# Side-chain swaps in a nanobody against a Ner DNA-binding protein

The target is a protein containing a Ner winged helix-turn-helix DNA-binding domain. The site lies mainly near its N-terminus, spanning a short strand, a loop and a helix.

Target sequence: MMNGKEVISADWHRIDIVAALHKRGMTMRGLSEDAGLKPDTLKNALARSYPKGERIIAGALNVDPASIWPSRYMRKAS

Starting nanobody: EVQLVESGGGVVQPGGSLRLSCAASGFTSNDYIMYWYRQAAGIERELIASILRDGFADYVDSVKGRFTISRDNSENTMYLQMNSLRAEDTGLYYCAARDLANLLTRREIYWGQGTLVTVSS

This is the structural model for those sequences.
């Protein structure tokens, strides 16, 4: 029986965000501190809508926030 | 084609331990991230842990401190050491992999067939 391939279209999981940052030599805590926030503040963007934190994370990954969290940015068709 | 084969599942009592293996083949680059997912009956698959080629690992909170993911790049094999198992850990455990470059643009993921873990007294 053959193993499958699938395309994922949902919001990124927290683990994928952390992995992408790690590949670029960053950590969530380090990025939070570099932005002038407490070390654990930026991770709130992983749990719920937090536009400032979302822009910080997406900027570090050089993508738009809507690429990471489609569900948070698809409230109204442009 | 990437193929993933899980092994090591079984029946264990609460508080027990199991070690899962995932043998990988067909990687087309040096930068695949590997994952463990699990699926309880009637629920969508849940990502529980990941590991990069350099050994960087991350976990969801529900397994952190109890599960350890590891990877042997020379054998193209990933492991999941599961300790302090609970009834809610019962499910089908899947190995998965993605080329990390596709993580940012296209989101293809490869799946194994799963290995069953049952935690019951």
């Amino acid at each position: 029986m053959m193993n499958g391939k699938e395309v994922i279209s949902a919001d990124w999981h927290r683990i994928d965000i952390v992995a992408a940052l790690h590949k670029r030599g960053m950590t969530m805590r380090g990025l939070s501190e570099d932005a002038g926030l407490k070390p654990d503040t930026l991770k709130n963007a992983l749990a719920r809508s937090y536009p400032k934190g979302e822009r910080i994370i997406a900027g570090a990954l050089n993508v738009d926030p809507a690429s990471i969290w489609p569900s948070r940015y698809m409230r109204k068709a442009s | 084609e990437v193929q993933l084969v899980e092994s090591g599942g079984g029946v264990v009592q609460p508080g027990g331990s199991l070690r899962l293996s995932c043998a990988a083949s067909g990687f087309t680059s040096n930068d695949y991230i590997m994952y463990w997912y699990r699926q309880a009956a009637g629920i969508e698959r849940e990502l529980i842990a990941s590991i990069l080629r350099d050994g960087f690992a991350d976990y969801v909170d529900s397994v952190k401190g109890r599960f350890t993911i590891s990877r042997d790049n020379s054998e193209n094999t990933m492991y999941l050491q599961m300790n302090s198992l609970r009834a809610e850990d019962t499910g089908l455990y899947y190995c998965a992999a993605r080329d990390l470059a596709n993580l940012l643009t296209r989101r293809e993921i490869y799946w194994g067939q799963g290995t069953l873990v049952t935690v019951s007294s």

All structures and effects on binding here come from a computer model, not from experiment. Numbering runs sequentially along each chain, without an antibody scheme. Each candidate alters the template, the best nanobody so far.

## R98K/I109Y

Problem: What do lysine and tyrosine do at these CDR3 positions?

Solution: R98K/I109Y is far less likely to bind, by the model. In the template, Arg98 forms a salt bridge with target Asp16, while Ile109 pairs backbones with target Glu6 and touches Glu6 and Ile8. The candidate has no reliable placement, and neither swap can be blamed alone.

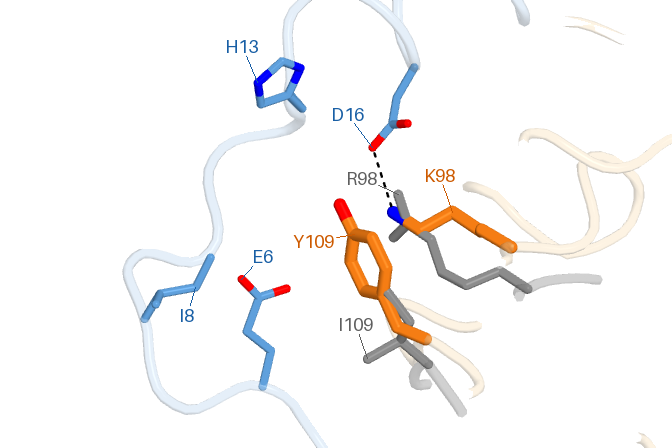
R98K/I109Y near target Glu6, Ile8, His13 and Asp16, with old side chains gray, new ones orange and target residues blue. The close-ups each come from a single predicted structure, whose polar contacts are dashed; only those that persist from model to model count as bonds in the text.

## F56H/Y110F

Problem: Does exchanging aromatic rings in CDR2 and CDR3 matter?

Solution: F56H/Y110F leaves predicted binding about level, so the template stays. His56 keeps phenylalanine's contact with target His22 but loses Val18. Phe110 still rests against target Lys5, suggesting that the tyrosine hydroxyl is dispensable.

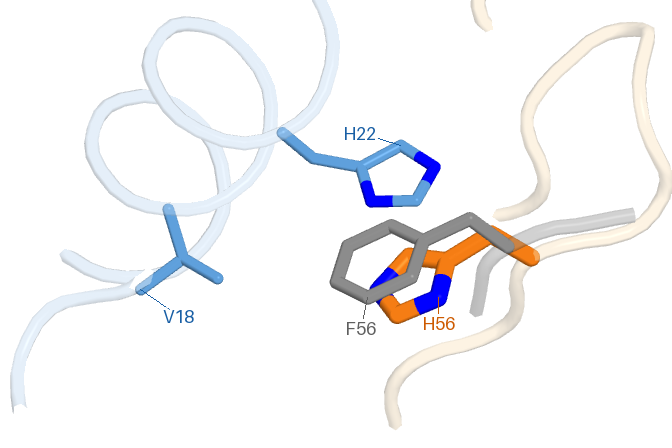
F56H beside target Val18 and His22.

## D31Q

Problem: What happens when a CDR1 acid becomes a neutral amide?

Solution: D31Q is predicted to diminish binding sharply and is dropped. Asp31 makes a salt bridge with target Lys23, whereas the glutamine version cannot be placed with confidence. That charge pair probably helps anchor the nanobody.

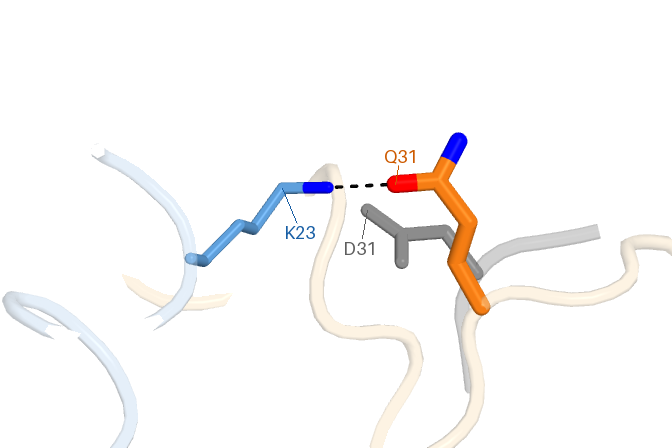
D31Q beside target Lys23.

## I33L/R107G

Problem: How does leucine in CDR1 combine with glycine in CDR3?

Solution: The modelled interaction gets much weaker with I33L/R107G. Ile33 only grazes target Ala19, while Arg107 hydrogen-bonds to the backbone of target Ala10. No convincing complex emerges. Glycine may forfeit that bond and loosen the loop, though its effect is not isolated.

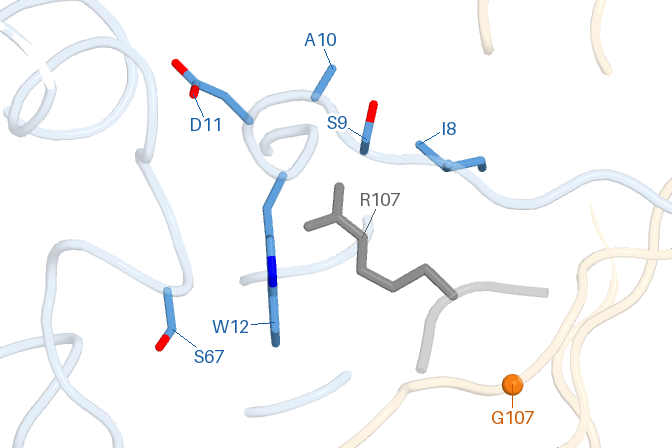
R107G overlaid on the template's pose, near target Ala10, Asp11 and Trp12.

## F56R/I109Y

Problem: What if CDR2 trades a ring for arginine while CDR3 gains a ring?

Solution: F56R/I109Y is a poorer predicted binder. The swaps alter residues that lie against target Val18 and His22, and against Glu6 and Ile8, respectively, and the new contacts are uncertain. Both candidates carrying Tyr109 fall behind, hinting that it fits poorly beside the strand.

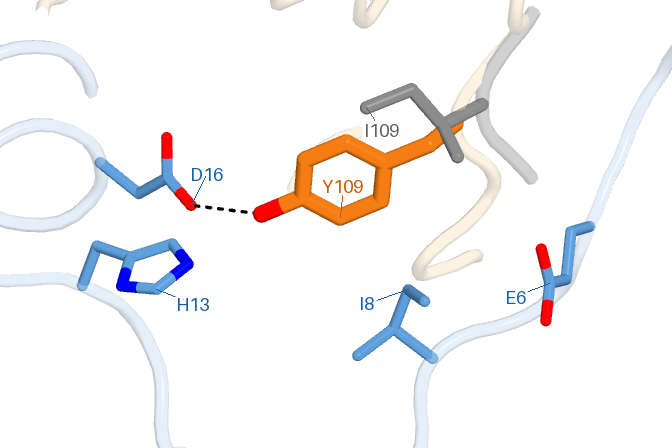
I109Y near target Glu6, Ile8, His13 and Asp16.

## S50R/Y110V

Problem: What follows from enlarging a CDR2 residue and shrinking one in CDR3?

Solution: S50R/Y110V is predicted to bind far more weakly. Ser50 just brushes target Ile15, and Tyr110 lies against target Lys5. Arginine may crowd the helix, or valine may fall short of the lysine, but there is no dependable structure to decide.

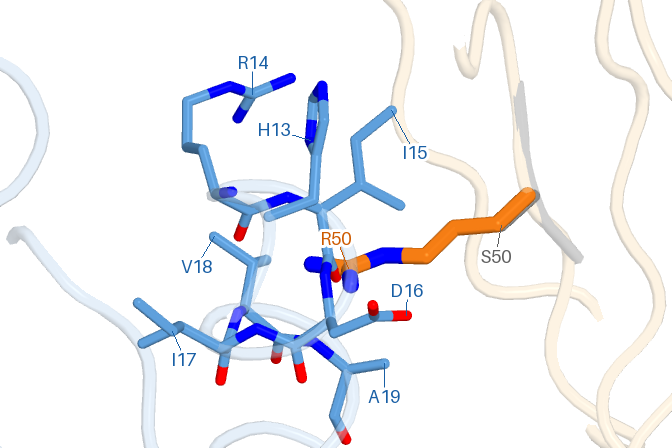
S50R overlaid on the template's pose, near target Arg14, Ile15 and Asp16.

## I109R/Y110T

Problem: How do arginine and threonine fare side by side in CDR3?

Solution: By the model, I109R/Y110T is much less likely to bind. The original pair covers target Lys5, Glu6 and Ile8, and the new pair yields no settled arrangement. Arginine might attract Glu6, but that apparently cannot replace the packing.

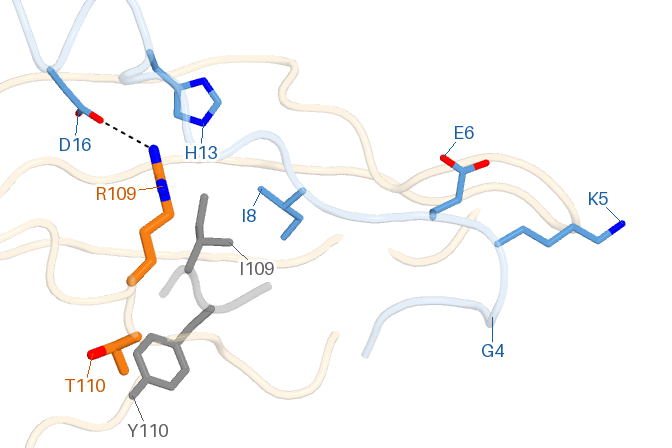
I109R/Y110T near target Lys5, Glu6 and Ile8.

## I109R/Y110H

Problem: What if histidine accompanies that arginine?

Solution: I109R/Y110H is also a far poorer predicted binder, and the template is unchanged. Its contacts with the target strand are unresolved. Keeping a ring at binder position 110 brings no rescue, which casts suspicion on the shared Arg109.

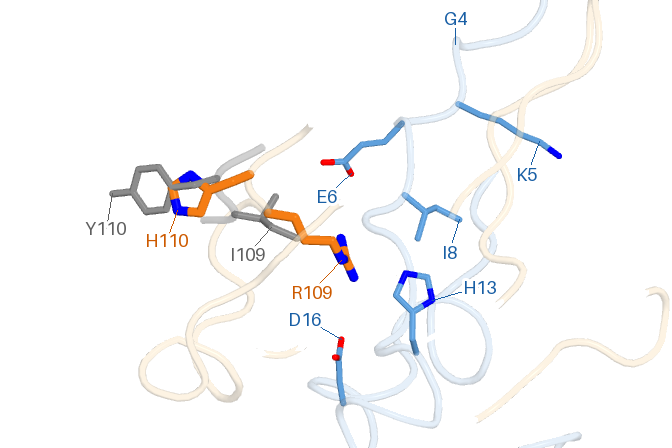
I109R/Y110H near target Lys5, Glu6 and Ile8.

## L103I

Problem: Does moving a side-chain branch in CDR3 make a difference?

Solution: L103I is predicted to bind about as well and is not adopted. Leu103 touches target Trp12 and Asp16, while isoleucine retains only Trp12. The contact with the acid seems to matter little.

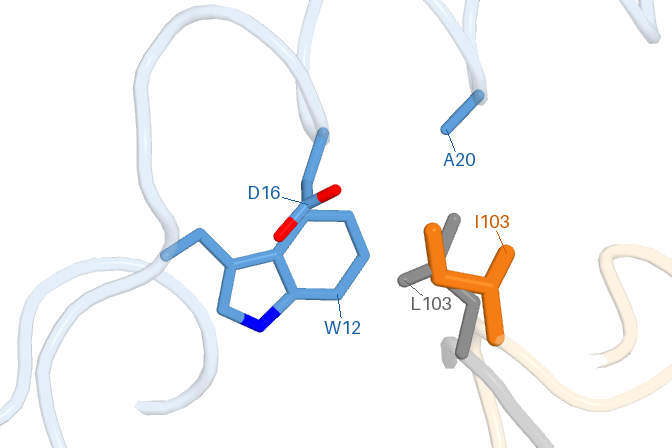
L103I near target Trp12, Asp16 and Ala20.

## R107W

Problem: What does tryptophan do in place of this CDR3 arginine?

Solution: R107W makes the modelled interaction much weaker. Arg107 donates a hydrogen bond to the backbone of target Ala10, and the candidate finds no trustworthy fit. Together with the glycine candidate, this suggests a need for arginine's long reach and charged tip.

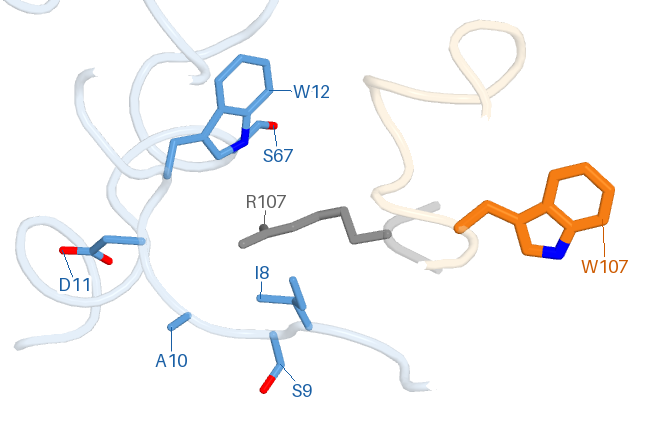
R107W overlaid on the template's pose, near target Ala10, Asp11 and Trp12.

## L104I

Problem: How does isoleucine fare at CDR3 position 104?

Solution: With L104I, predicted binding hardly moves, and leucine stays. Both side chains meet target Trp12, and isoleucine also reaches Val63. An added contact need not improve a design.

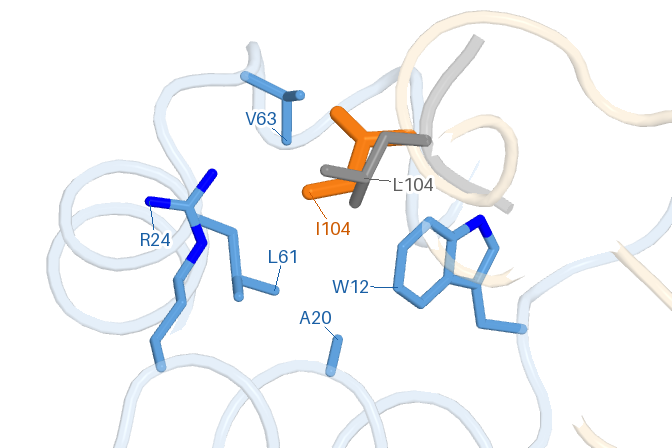
L104I near target Trp12 and Val63.

## D58L/Y59W

Problem: What comes of making CDR2 more hydrophobic?

Solution: D58L/Y59W is a comparable predicted binder and is not carried forward. Leu58 loses aspartate's salt bridge with target Arg14, keeps Ile15 and adds Val18, so packing may offset the lost charge pair. Trp59 preserves the hydrogen bond to target Arg14, which uses the binder's backbone.

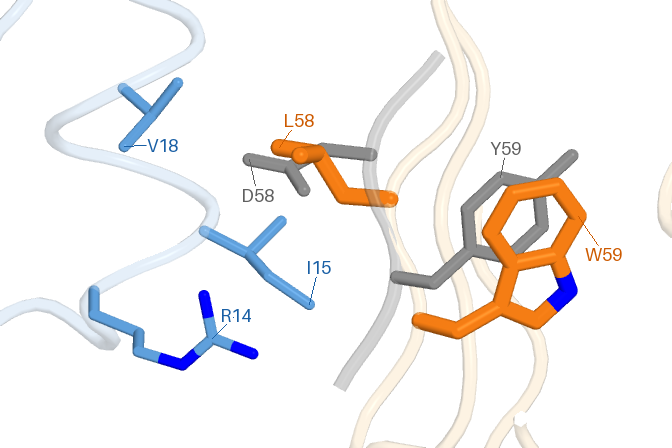
D58L/Y59W beside target Arg14, Ile15 and Val18.

## F56D/D58K

Problem: What if CDR2 gains one charge and reverses another?

Solution: F56D/D58K is predicted to diminish binding greatly, leaving no credible docking. Lysine may repel target Arg14, the former partner of Asp58. Aspartate may also be a poor substitute for the ring against target Val18 and His22.

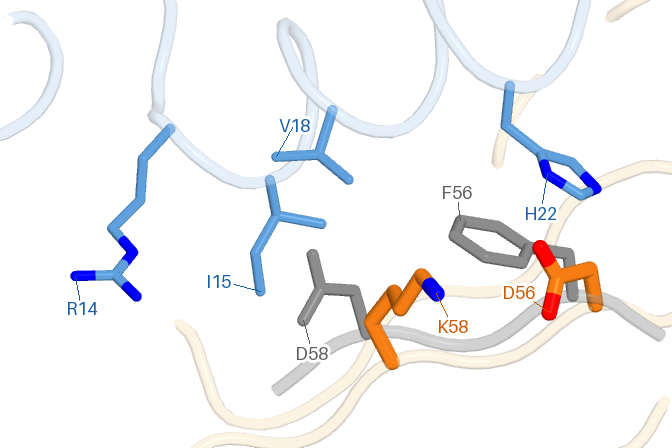
F56D/D58K near target Arg14, Ile15, Val18 and His22.

## F56N/R98L

Problem: How does an amide in CDR2 pair with leucine in CDR3?

Solution: The modelled interaction holds roughly steady with F56N/R98L, so the template remains. Asn56 loses target Val18 but touches and hydrogen-bonds to His22. Leu98 gives up the bridge to target Asp16 and has no lasting contact. Elsewhere, binder Arg106 and Arg107 gain packing against target Val7 and Trp12, respectively, perhaps compensating.

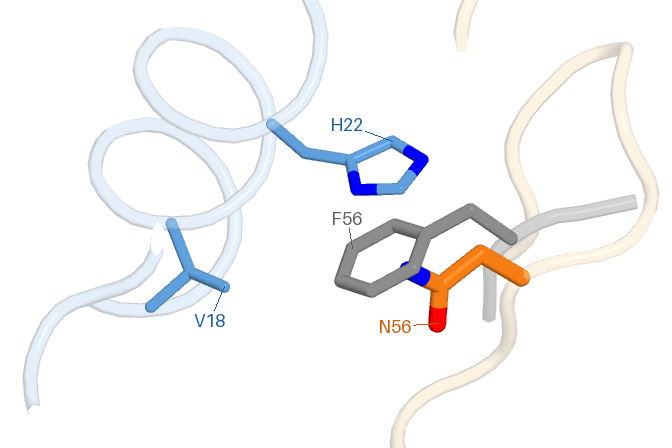
F56N beside target Val18 and His22.

## F56Q/R98D

Problem: What about glutamine and aspartate at the same positions?

Solution: F56Q/R98D is predicted to bind much more weakly. The model cannot say what replaces the contacts with target Val18, His22 and Asp16. Repulsion between binder Asp98 and target Asp16 is plausible, though glutamine may contribute.

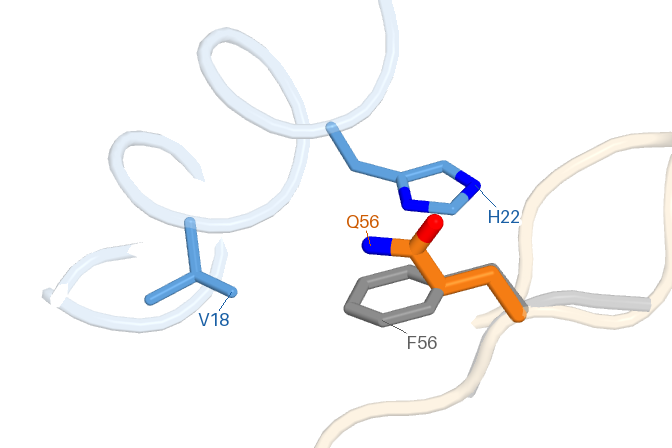
F56Q overlaid on the template's pose, beside target Val18 and His22.

## D54Y/L104F

Problem: What do added aromatic rings in CDR2 and CDR3 do?

Solution: D54Y/L104F is less likely to bind, by the model. Asp54 hydrogen-bonds to target His22, and Leu104 leans on target Trp12. Either ring could be too bulky, but the candidate's position is too uncertain to tell.

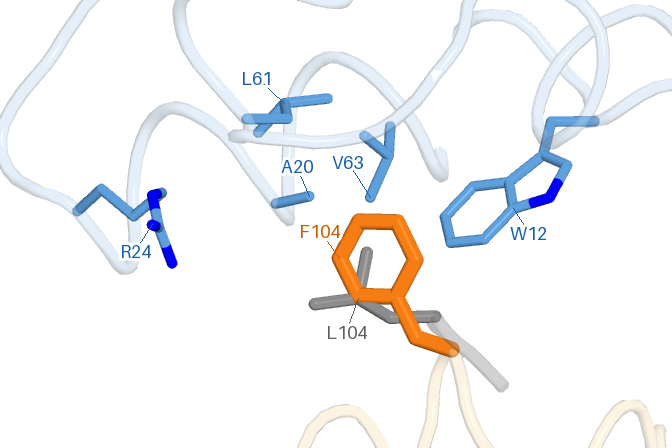
L104F near target Trp12 and Val63.

## R98I

Problem: What does isoleucine alone do at CDR3 position 98?

Solution: R98I is predicted to bind far more tightly and becomes the template. The salt bridge to target Asp16 goes, and Ile98 makes no persistent contact. Binder Ile33 now packs against target Ala19, while binder Tyr35 touches target His13 and Tyr37 hydrogen-bonds to it. Binder Leu47 loses target Ile15, and binder Leu52 and Asp54 lose target His22.

These contacts do not readily explain the gain. Isoleucine may reshape the base of CDR3, but simply removing the charge may not suffice, since leucine alongside F56N brings no improvement.

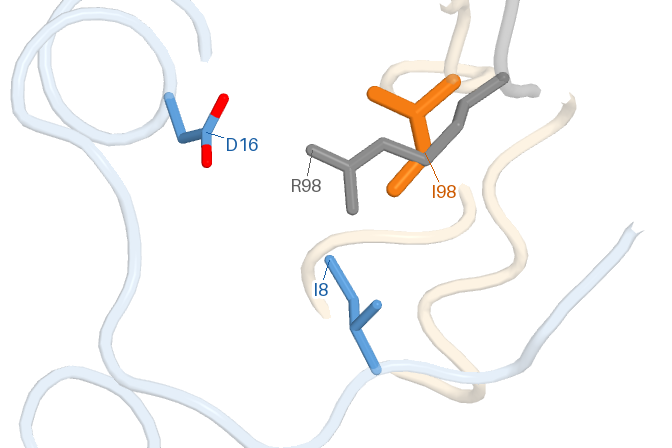
R98I near target Ile8 and Asp16.

## F56Y/L100W

Problem: With Ile98 in place, how do tyrosine in CDR2 and tryptophan in CDR3 fare?

Solution: F56Y/L100W is predicted to boost binding, and both swaps are kept. In this template Phe56 touches target Ile15 and Val18, whereas Tyr56 meets His22. Leu100 touches target Ala19 and Lys23, whereas Trp100 covers Ala20 and Lys23. Its broad ring may suit alanine and lysine's hydrocarbon stem, though neither swap is tested alone.

Binder Tyr35, Leu47 and Leu52 gain packing against target Asp16, Ile15 and His22, respectively. The contacts that arrived with R98I disappear.

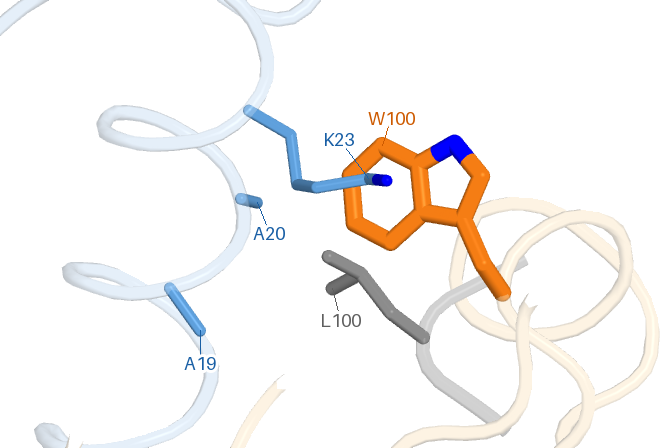
L100W beside target Ala19, Ala20 and Lys23.

## What this target wants

The best design overall is F56Y/R98I/L100W, a far better predicted binder than the start, with an interface modelled at moderate confidence.

Final sequence: EVQLVESGGGVVQPGGSLRLSCAASGFTSNDYIMYWYRQAAGIERELIASILRDGYADYVDSVKGRFTISRDNSENTMYLQMNSLRAEDTGLYYCAAIDWANLLTRREIYWGQGTLVTVSS

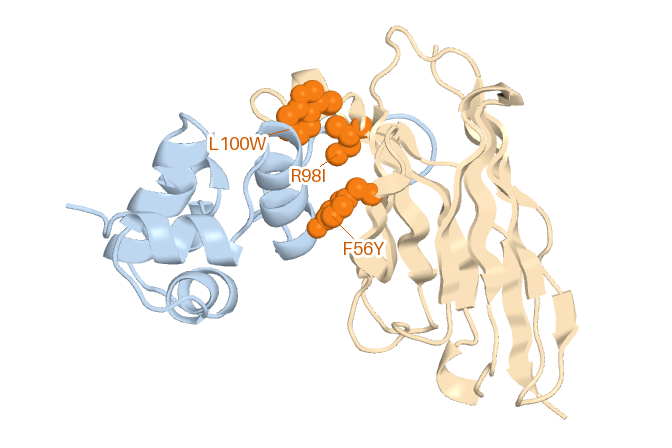
The final complex, with the target pale blue, the binder pale orange and the F56Y/R98I/L100W side chains as orange spheres.

Along the target's strand and loops, the predictions favor backbone pairing by binder Arg107, Ile109 and Trp111 with target Ile8, Glu6 and Gly4, respectively. They favor keeping isoleucine at binder position 109, tyrosine or phenylalanine at 110, and leucine or isoleucine at 103 and 104 against target Trp12. Arginine is preferred at 107, where in the final design it bonds to the backbone of target Ala10 and forms a salt bridge with Asp16.

Along the helix, they favor binder Asp31 opposite target Lys23, and Tyr56 together with Trp100 against target His22, Ala20 and Lys23. Binder position 58 appears to accept an acid or leucine. The clearest predicted gain comes from isoleucine at 98, despite its lack of a steady target contact.

The predictions argue against D31Q and R107W. Less certainly, because these swaps come in pairs, they discourage arginine at binder position 50, lysine at 58, aspartate at 98, glycine at 107, and tyrosine or arginine at 109.